The target is an FHA domain-containing protein.

Target sequence: MSCCAFYIVRCKRIRHNNMAGKHFIEDSEMAVTQFHRPDFRQEQRITNSLENPGVPTILEFELPNGKIFSISTEREILIGRRARREDPEVSLDLESVNGREHGVSRCHAMVAVTKGKLTIQDLNSLNHSLLNGQRLIPMKRYTLRDGDVLTVGMLSMQVRYVL

Starting binder sequence: QELTKPEEYMQMAEKYYEEFKEKGIELAGKEFSSLSQFIFQMQKLLPDAGIDINDPNFLEKAEKLLEKAQQ

This is the structural model for those sequences.
């Protein structure tokens, strides 16, 4: 069980509401009732760098225009875009850098600590993710290393560990 | 089947990545070791060339920039 399942369920519910309009019960998709993991609180503690010495406390995501997003690794990092206030919050919000035009999904990818290492996982995004040019198989975890280049949709970012 | 804009962009980027790599040339003086790094370097060039992602001719203009850069 993981926070990934929770984020996926929230993002699917939002998309369903947008397409279905009014009064449609988003929970009727039943995938929502196939519930995310109950240990949500414990996963926040798992990403704590004090419990995972090889995991940096901050990740930097550098855009081609030189903008840098600095994101704490204490929690899972949801990469995506928040188009409207009612959309779920994301940790790395690419809306301000034309994420939509670059084909970034609202819930595109997730960075998490798995077995003491940072991993990146494509959340079955519409336009896929690349890690150093390798297309990520949806939902599969890949080690995310210092200096890696992550591409989400059409947008590339350099990843840097900040210890 | 008709490709979406992101699919066309990625196919274009991969095509030029392989061509630059085969020719052993840098992209505007910048090295790259992967497709993702090639795309990152390409995306640095687009604003300097006045090429905007919101331009309806974005892909055509990006392709022309890459063609010129490999010459």
């Amino acid at each position: 069980m993981s926070c990934c399942a929770f984020y996926i369920v929230r993002c699917k519910r939002i998309r369903h509401n947008n397409m279905a309009g009014k009064h449609f019960i988003e929970d009727s998709e039943m995938a929502v009732t196939q519930f995310h993991r109950p240990d949500f609180r414990q996963e926040q503690r798992i990403t704590n760098s004090l419990e995972n010495p090889g995991v940096p406390t901050i990740l930097e995501f550098e855009l081609p225009n030189g903008k840098i997003f600095s994101i704490s690794t204490e929690r899972e990092i949801l990469i995506g875009r928040r188009a409207r206030r009612e959309d779920p919050e994301v940790s790395l919000d690419l809306e301000s850098v034309n994420g939509r035009e670059h084909g970034v999904s609202r819930c595109h990818a997730m960075v998490a600590v798995t077995k003491g290492k940072l991993t990146i996982q494509d959340l079955n995004s519409l336009n896929h993710s690349l890690l150093n040019g390798q297309r990520l198989i949806p939902m599969k975890r890949y080690t995310l290393r210092d200096g890696d280049v992550l591409t989400v949709g059409m947008l590339s970012m350099q990843v840097r560990y900040v210890l | 089947q008709e490709l979406t804009k992101p699919e066309e962009y990625m196919q274009m980027a991969e095509k030029y990545y392989e061509e630059f790599k085969e020719k052993g040339i840098e992209l505007a003086g910048k090295e790259f070791s992967s497709l993702s790094q090639f795309i990152f370097q390409m995306q640095k060039l687009l604003p300097d060339a006045g090429i905007d992602i919101n331009d309806p001719n974005f892909l055509e203009k990006a392709e022309k920039l890459l063609e010129k850069a490999q010459q």

All structures described here were modeled, and the effects on binding are computed estimates that no experiment has tested.

The first round made the substitution P47V in the binder's second helix, and the calculation favored it. Pro47 had made no consistent contact with the target, whereas Val47 rested against the target's loop residues Pro64 and Asn65. The gain may have come from this new packing, from relieving the helix of a proline, or from both. The variant became the parent.

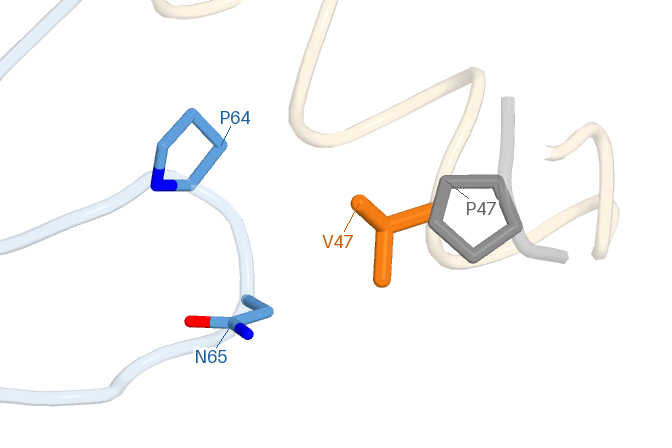
P47V beside target Pro64 and Asn65, with the old side chain in gray, the new one in orange and the target's residues in blue. The close-ups each come from a single predicted structure, whose polar contacts are dashed; only those that persist from model to model count as bonds in the text.

K5R, in the first helix, left predicted binding about where it was. Lys5 had lain against target Met154, which the arginine only grazed, while binder Leu35 gained contact with target Leu130. Exchanging one long, positive side chain for another seemed to matter little here, and the parent was retained.

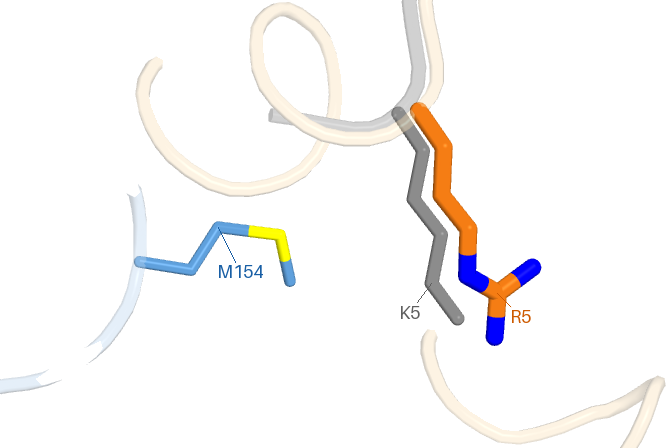
K5R shown with target Met154.

The next round tried I39K in the second helix, which was strongly disfavored. Ile39 had only brushed target Leu130 and Ser156, and the lysine made similarly faint contact with these and with Thr151. Binder Phe40 also picked up target Glu62. The contacts alone did not explain so large a penalty, but a charge may have been partly shielded from water without a partner to compensate. The substitution was dropped.

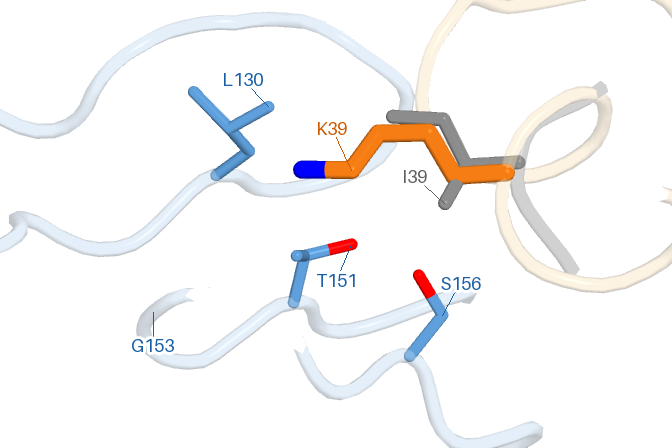
I39K with target Leu130, Thr151, Gly153 and Ser156.

With S34N, in the loop leading into the second helix, the design was predicted to bind better. Both serine and asparagine sat against target Asn132, and the neighboring binder residue Leu35 gained packing against target Leu130. That contact had also appeared with K5R, to no benefit, so it was probably not the whole explanation. Asparagine often caps the start of a helix and may have subtly repositioned this one. The new parent carried P47V and S34N.

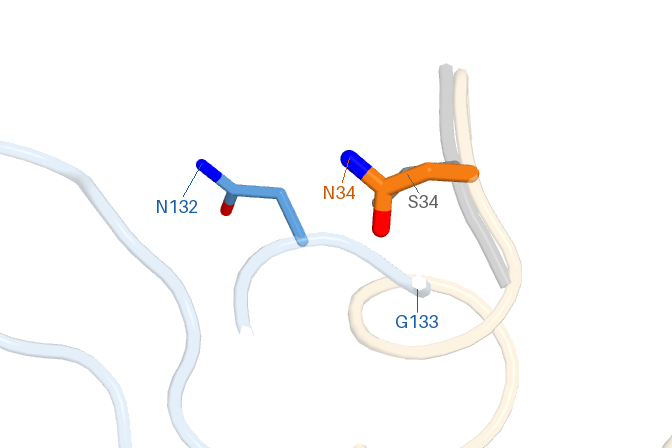
S34N next to target Asn132 and Gly133.

S36L, near the start of the second helix, was predicted to bind far worse. Ser36 had nestled against target Asn132 and Val149, forming hydrogen bonds to Thr151 and to the backbone of Gly133. The leucine variant could not be placed reliably on the target, so its contacts were unknown. Leucine is bulkier and has no hydroxyl, which suggested that this site needed a small polar side chain. Serine stayed.

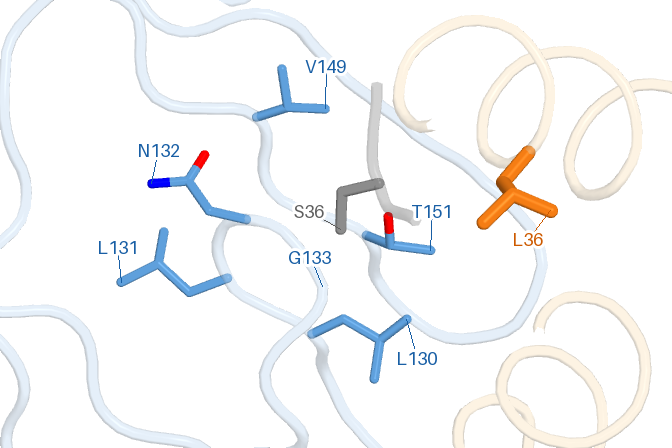
S36L laid onto the parent's pose, with target Leu130, Leu131, Asn132, Gly133, Val149 and Thr151.

Position 39 changed again with I39Y, and the calculation disfavored it. Tyrosine made fuller contact with target Leu130 than isoleucine had. Elsewhere, binder Ile53 reached target Met154, but binder Gln37 came away from target Val149. The large ring may have won its contact by nudging the helix out of place. Together with the lysine result, this pointed to a preference for a compact nonpolar residue, and Ile39 was kept.

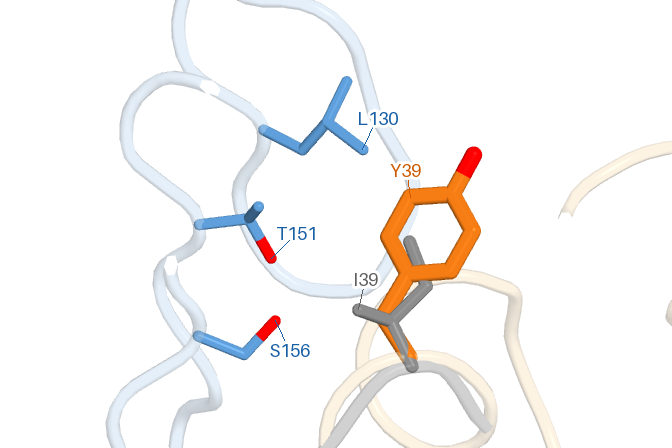
I39Y with target Leu130, Thr151 and Ser156.

V47L made no appreciable difference to the prediction. Leucine lay against target Pro64 and Asn65, just as valine had, so the extra carbon found no new partner. This part of the target apparently accepted either aliphatic side chain, and the parent kept Val47.

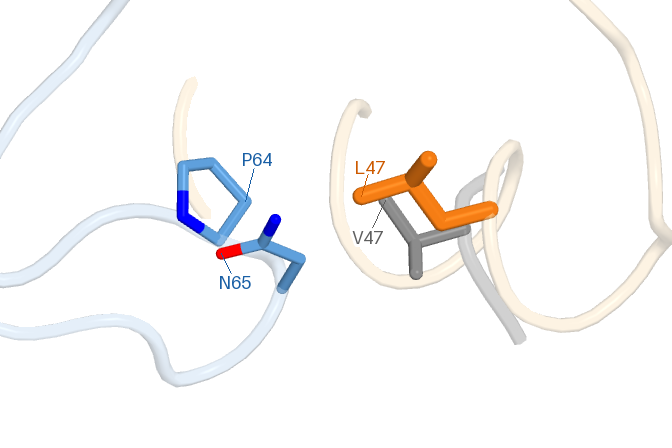
V47L beside target Pro64 and Asn65.

The calculation was also indifferent to L35Y, at the start of the second helix. Tyrosine took over leucine's contact with target Leu130, while other contacts shifted. Binder Pro6 moved from target Asn127 and Met154 to Gly103, binder Met10 met target Met154, and binder Ser36 gained a backbone hydrogen bond to target Ser156. Binder Val47 lost target Pro64. These changes may have offset one another, and Leu35 remained.

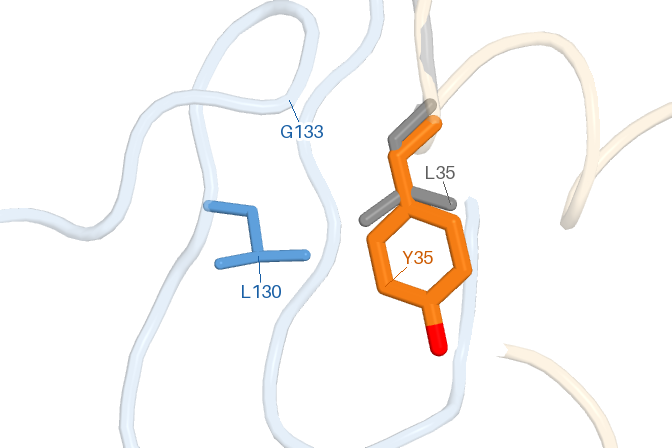
L35Y with target Leu130 and Gly133.

Q43K, midway along the second helix, was predicted to bind worse. Gln43 had leaned on target Pro64 and formed hydrogen bonds to the backbone of Met154 and Ser156. Lysine kept the Pro64 contact but bonded to target His102 instead. Among other shifts, binder Ser36 traded its hydrogen bond to target Thr151 for one to the Asn132 backbone, and binder Gln37 and Lys44 lost packing while Lys5 and Met10 gained some. A long, charged side chain probably suited this stretch of target backbone less well than a neutral one. The parent was unchanged.

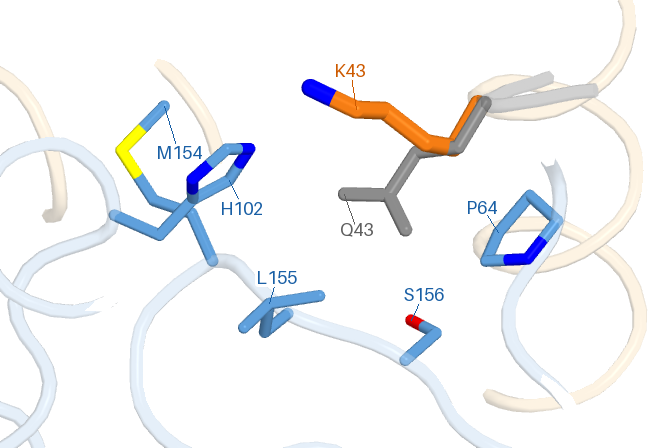
Q43K among target Pro64, His102, Met154, Leu155 and Ser156.

The following round introduced F40I in the same helix, and it was disfavored. The Phe40 ring had stretched from target Leu63 and Pro64 to the strand residues Ser156, Met157 and Gln158. Isoleucine held on to that strand and added target Val149, but no longer reached Leu63 or Pro64. Binder Leu35 and Gln37 also lost their respective contacts with target Leu130 and Val149. The shorter, branched side chain seemed unable to span the surface covered by a flat ring, and it was not carried forward.

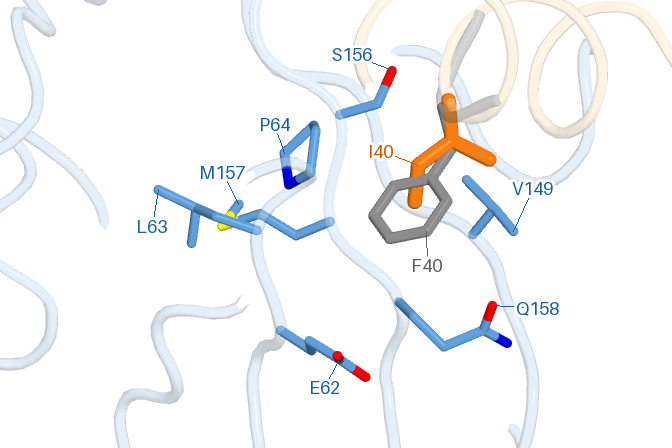
F40I with target Glu62, Leu63, Pro64, Val149, Ser156, Met157 and Gln158.

S36Y was heavily disfavored by the calculation. As with leucine, the modeling gave no trustworthy arrangement of the complex. Tyrosine has a hydroxyl, but carries it at the far end of a ring, presumably too far out to replace serine's hydrogen bonds to target Gly133 and Thr151. The result reinforced the inference that space was tight here, and the parent again kept Ser36.

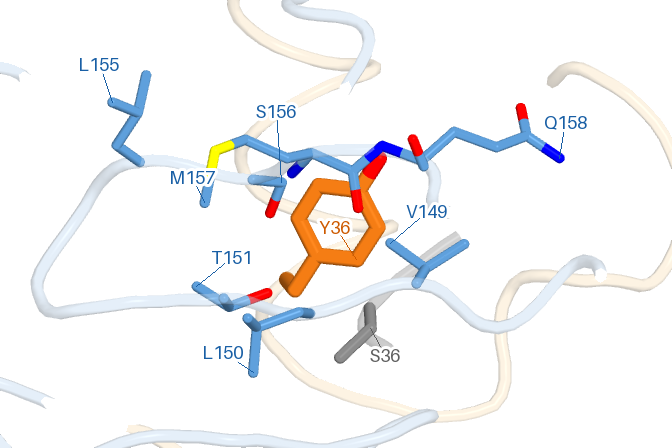
S36Y superimposed on the parent's pose, with target Val149, Leu150, Thr151, Leu155, Ser156, Met157 and Gln158.

With Q43A, the design was predicted to bind about as well as the parent. Alanine still touched target Pro64 but could not make glutamine's hydrogen bonds to the target backbone. Binder Ser36 lost its bond to target Thr151, and binder Gln37 and Val47 lost some packing, while binder Lys5 and Ile53 both gained target Met154. Glutamine's bonds therefore seemed to bring little net benefit, perhaps because ordering a flexible polar side chain cost about as much as they returned. Alanine was not adopted.

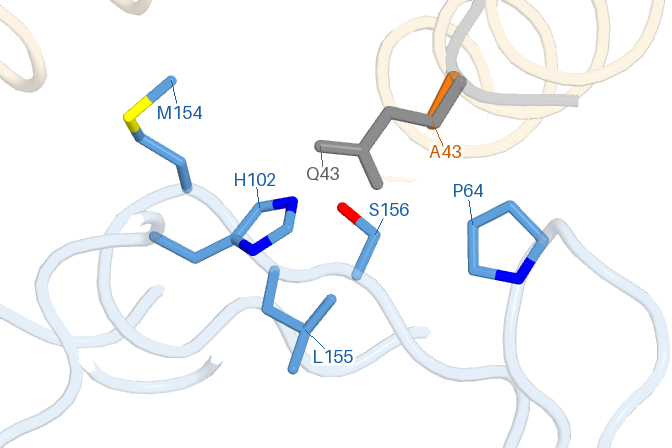
Q43A among target Pro64, His102, Met154, Leu155 and Ser156.

Q43N came next at the same position, and the calculation favored it. Asparagine preserved the contact with target Pro64 and the hydrogen bond to the Met154 backbone, giving up the one to Ser156. Binder Ser36 now made a backbone hydrogen bond to target Ser156, and binder Ile39 settled against target Thr151 and Ser156, although binder Lys44 and Val47 drew away from target Pro64. The shorter amide may have let the early part of the helix sit closer while retaining a polar anchor that alanine lacked. Q43N joined P47V and S34N in the parent.

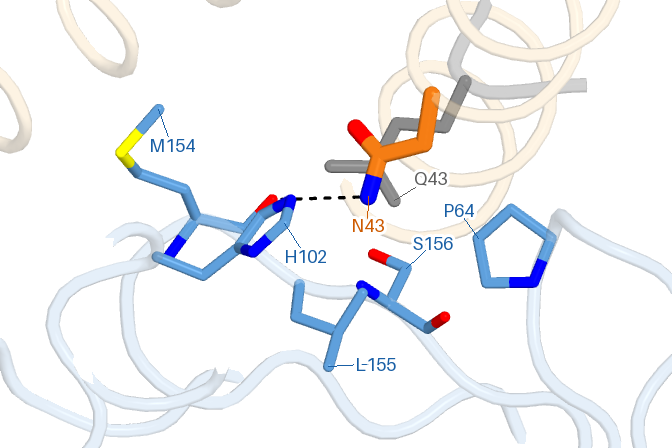
Q43N among target Pro64, His102, Met154, Leu155 and Ser156.

T4S, in the loop before the first helix, had essentially no effect on predicted binding. Threonine and serine each only skimmed target Asn127. Removing a methyl group at the edge of the interface apparently changed little, so Thr4 was left in place.

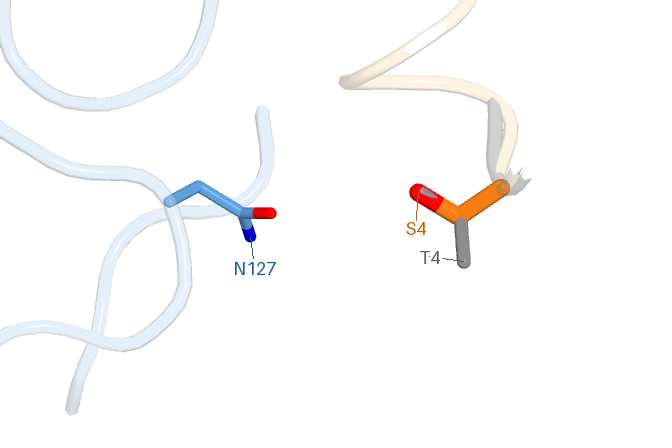
T4S near target Asn127.

F40I was then tried on the parent containing Asn43, where it was predicted to bind far worse. Isoleucine again contacted target Val149, Ser156, Met157 and Gln158 while losing Leu63 and Pro64. Binder Gln37 lost target Val149, and new contacts from binder Pro6 to target Gly103 and binder Lys44 to target Pro64 did not compensate. The penalty was larger than before, possibly because this parent relied more on the ring to hold the Pro64 region. Phe40 was retained.

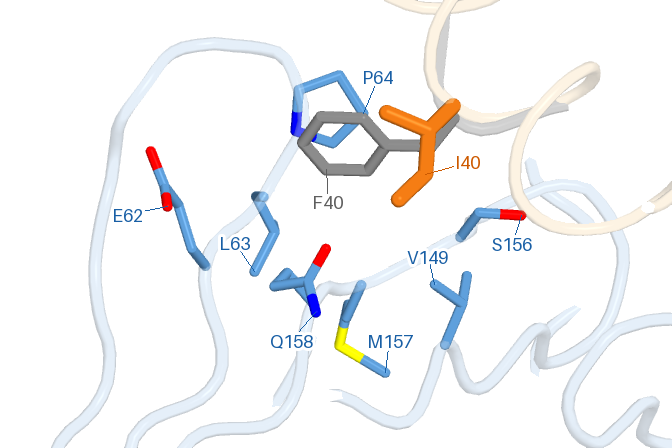
F40I in the Asn43 background, with target Glu62, Leu63, Pro64, Val149, Ser156, Met157 and Gln158.

I53D, in the loop after the second helix, was neither favored nor disfavored. Ile53 had lain against target Asn98, Glu101 and His102. Aspartate lost Glu101 but stayed against Asn98 and His102 and formed hydrogen bonds to them. Binder Lys5 gained a salt bridge to target Glu101 and contact with Met154, and binder Pro6 reached target Gly103. The new interactions may only have repaid the cost of drawing a carboxylate out of water near a glutamate. The parent kept Ile53.

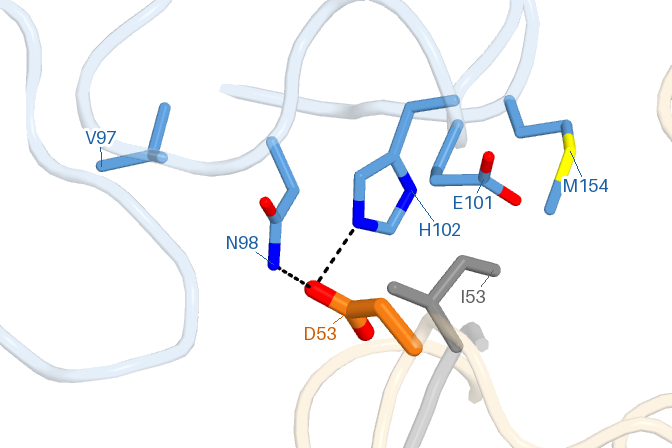
I53D with target Val97, Asn98, Glu101, His102 and Met154.

Predicted binding held roughly steady with F40Y. Tyrosine reproduced phenylalanine's packing against target Leu63, Pro64, Ser156, Met157 and Gln158 and added a hydrogen bond to the Leu63 backbone. Set beside the isoleucine rounds, this suggested that the aromatic ring was what mattered, with the hydroxyl merely tolerated. The substitution was not taken up.

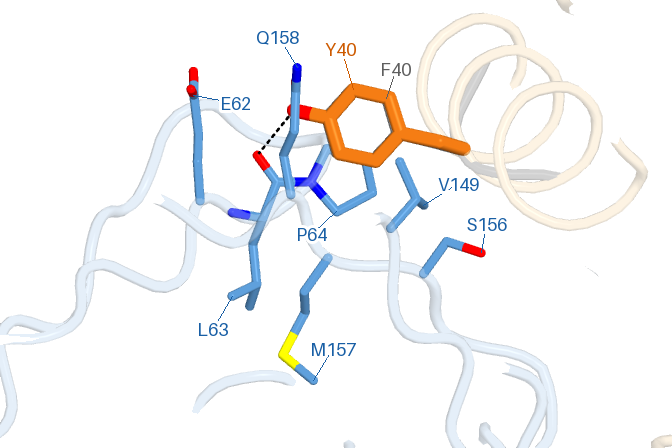
F40Y with target Glu62, Leu63, Pro64, Val149, Ser156, Met157 and Gln158.

The calculation strongly disfavored S36P. Proline kept the contacts with target Asn132 and Val149, added Leu130 and preserved the backbone hydrogen bond to Ser156. What it lost were the hydrogen bonds to target Gly133 and Thr151. Even a compact residue thus seemed insufficient without serine's hydroxyl, although proline's rigid backbone and missing amide hydrogen could also have contributed. Ser36 remained.

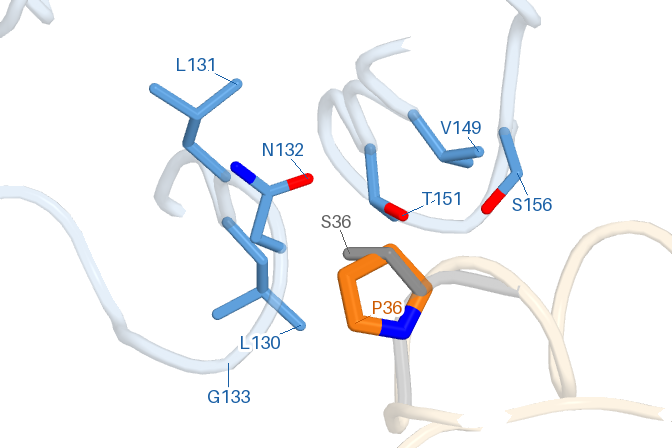
S36P with target Leu130, Leu131, Asn132, Gly133, Val149, Thr151 and Ser156.

The best design overall combined S34N, Q43N and P47V. It was predicted to bind far better than the starting binder, and its interface was modeled with confidence.

Final binder sequence: QELTKPEEYMQMAEKYYEEFKEKGIELAGKEFSNLSQFIFQMNKLLVDAGIDINDPNFLEKAEKLLEKAQQ

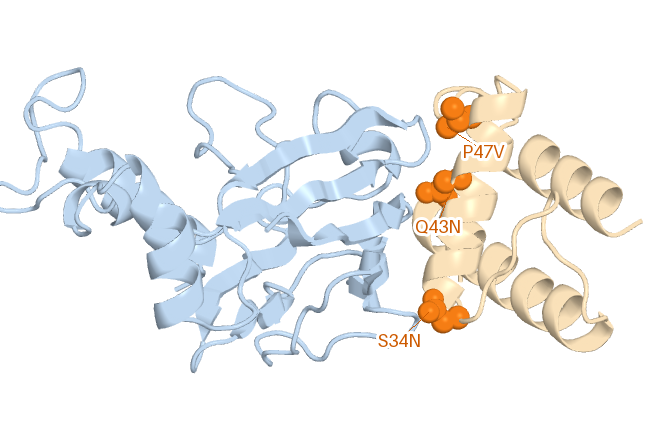
The whole final complex, with the target in pale blue, the binder in pale orange and the side chains that differ from the start as orange spheres.

The predictions favored a binder whose second helix carried the interface, anchored at positions 36 and 40. Position 36 called for serine, small enough to fit beside target Asn132 and Val149 and able to bond to Gly133 and Thr151. Position 40 called for an aromatic ring, phenylalanine or tyrosine, bridging from target Leu63 and Pro64 to the strand from Ser156 to Gln158. Around these anchors, the calculation preferred isoleucine at binder position 39, the short amide of asparagine at 34 and 43, and valine or leucine at 47. Binder positions 4, 5, 35 and 53 each tolerated the one alternative tried, without gain.

The changes to avoid, on these predictions, were bulk or proline at 36, lysine or tyrosine at 39, loss of the ring at 40, lysine at 43 and a return to proline at 47. Extra hydrogen bonds at 40 and 53 brought no computed advantage, so the target appeared to reward side chains of the proper size and shape more than added polar contacts.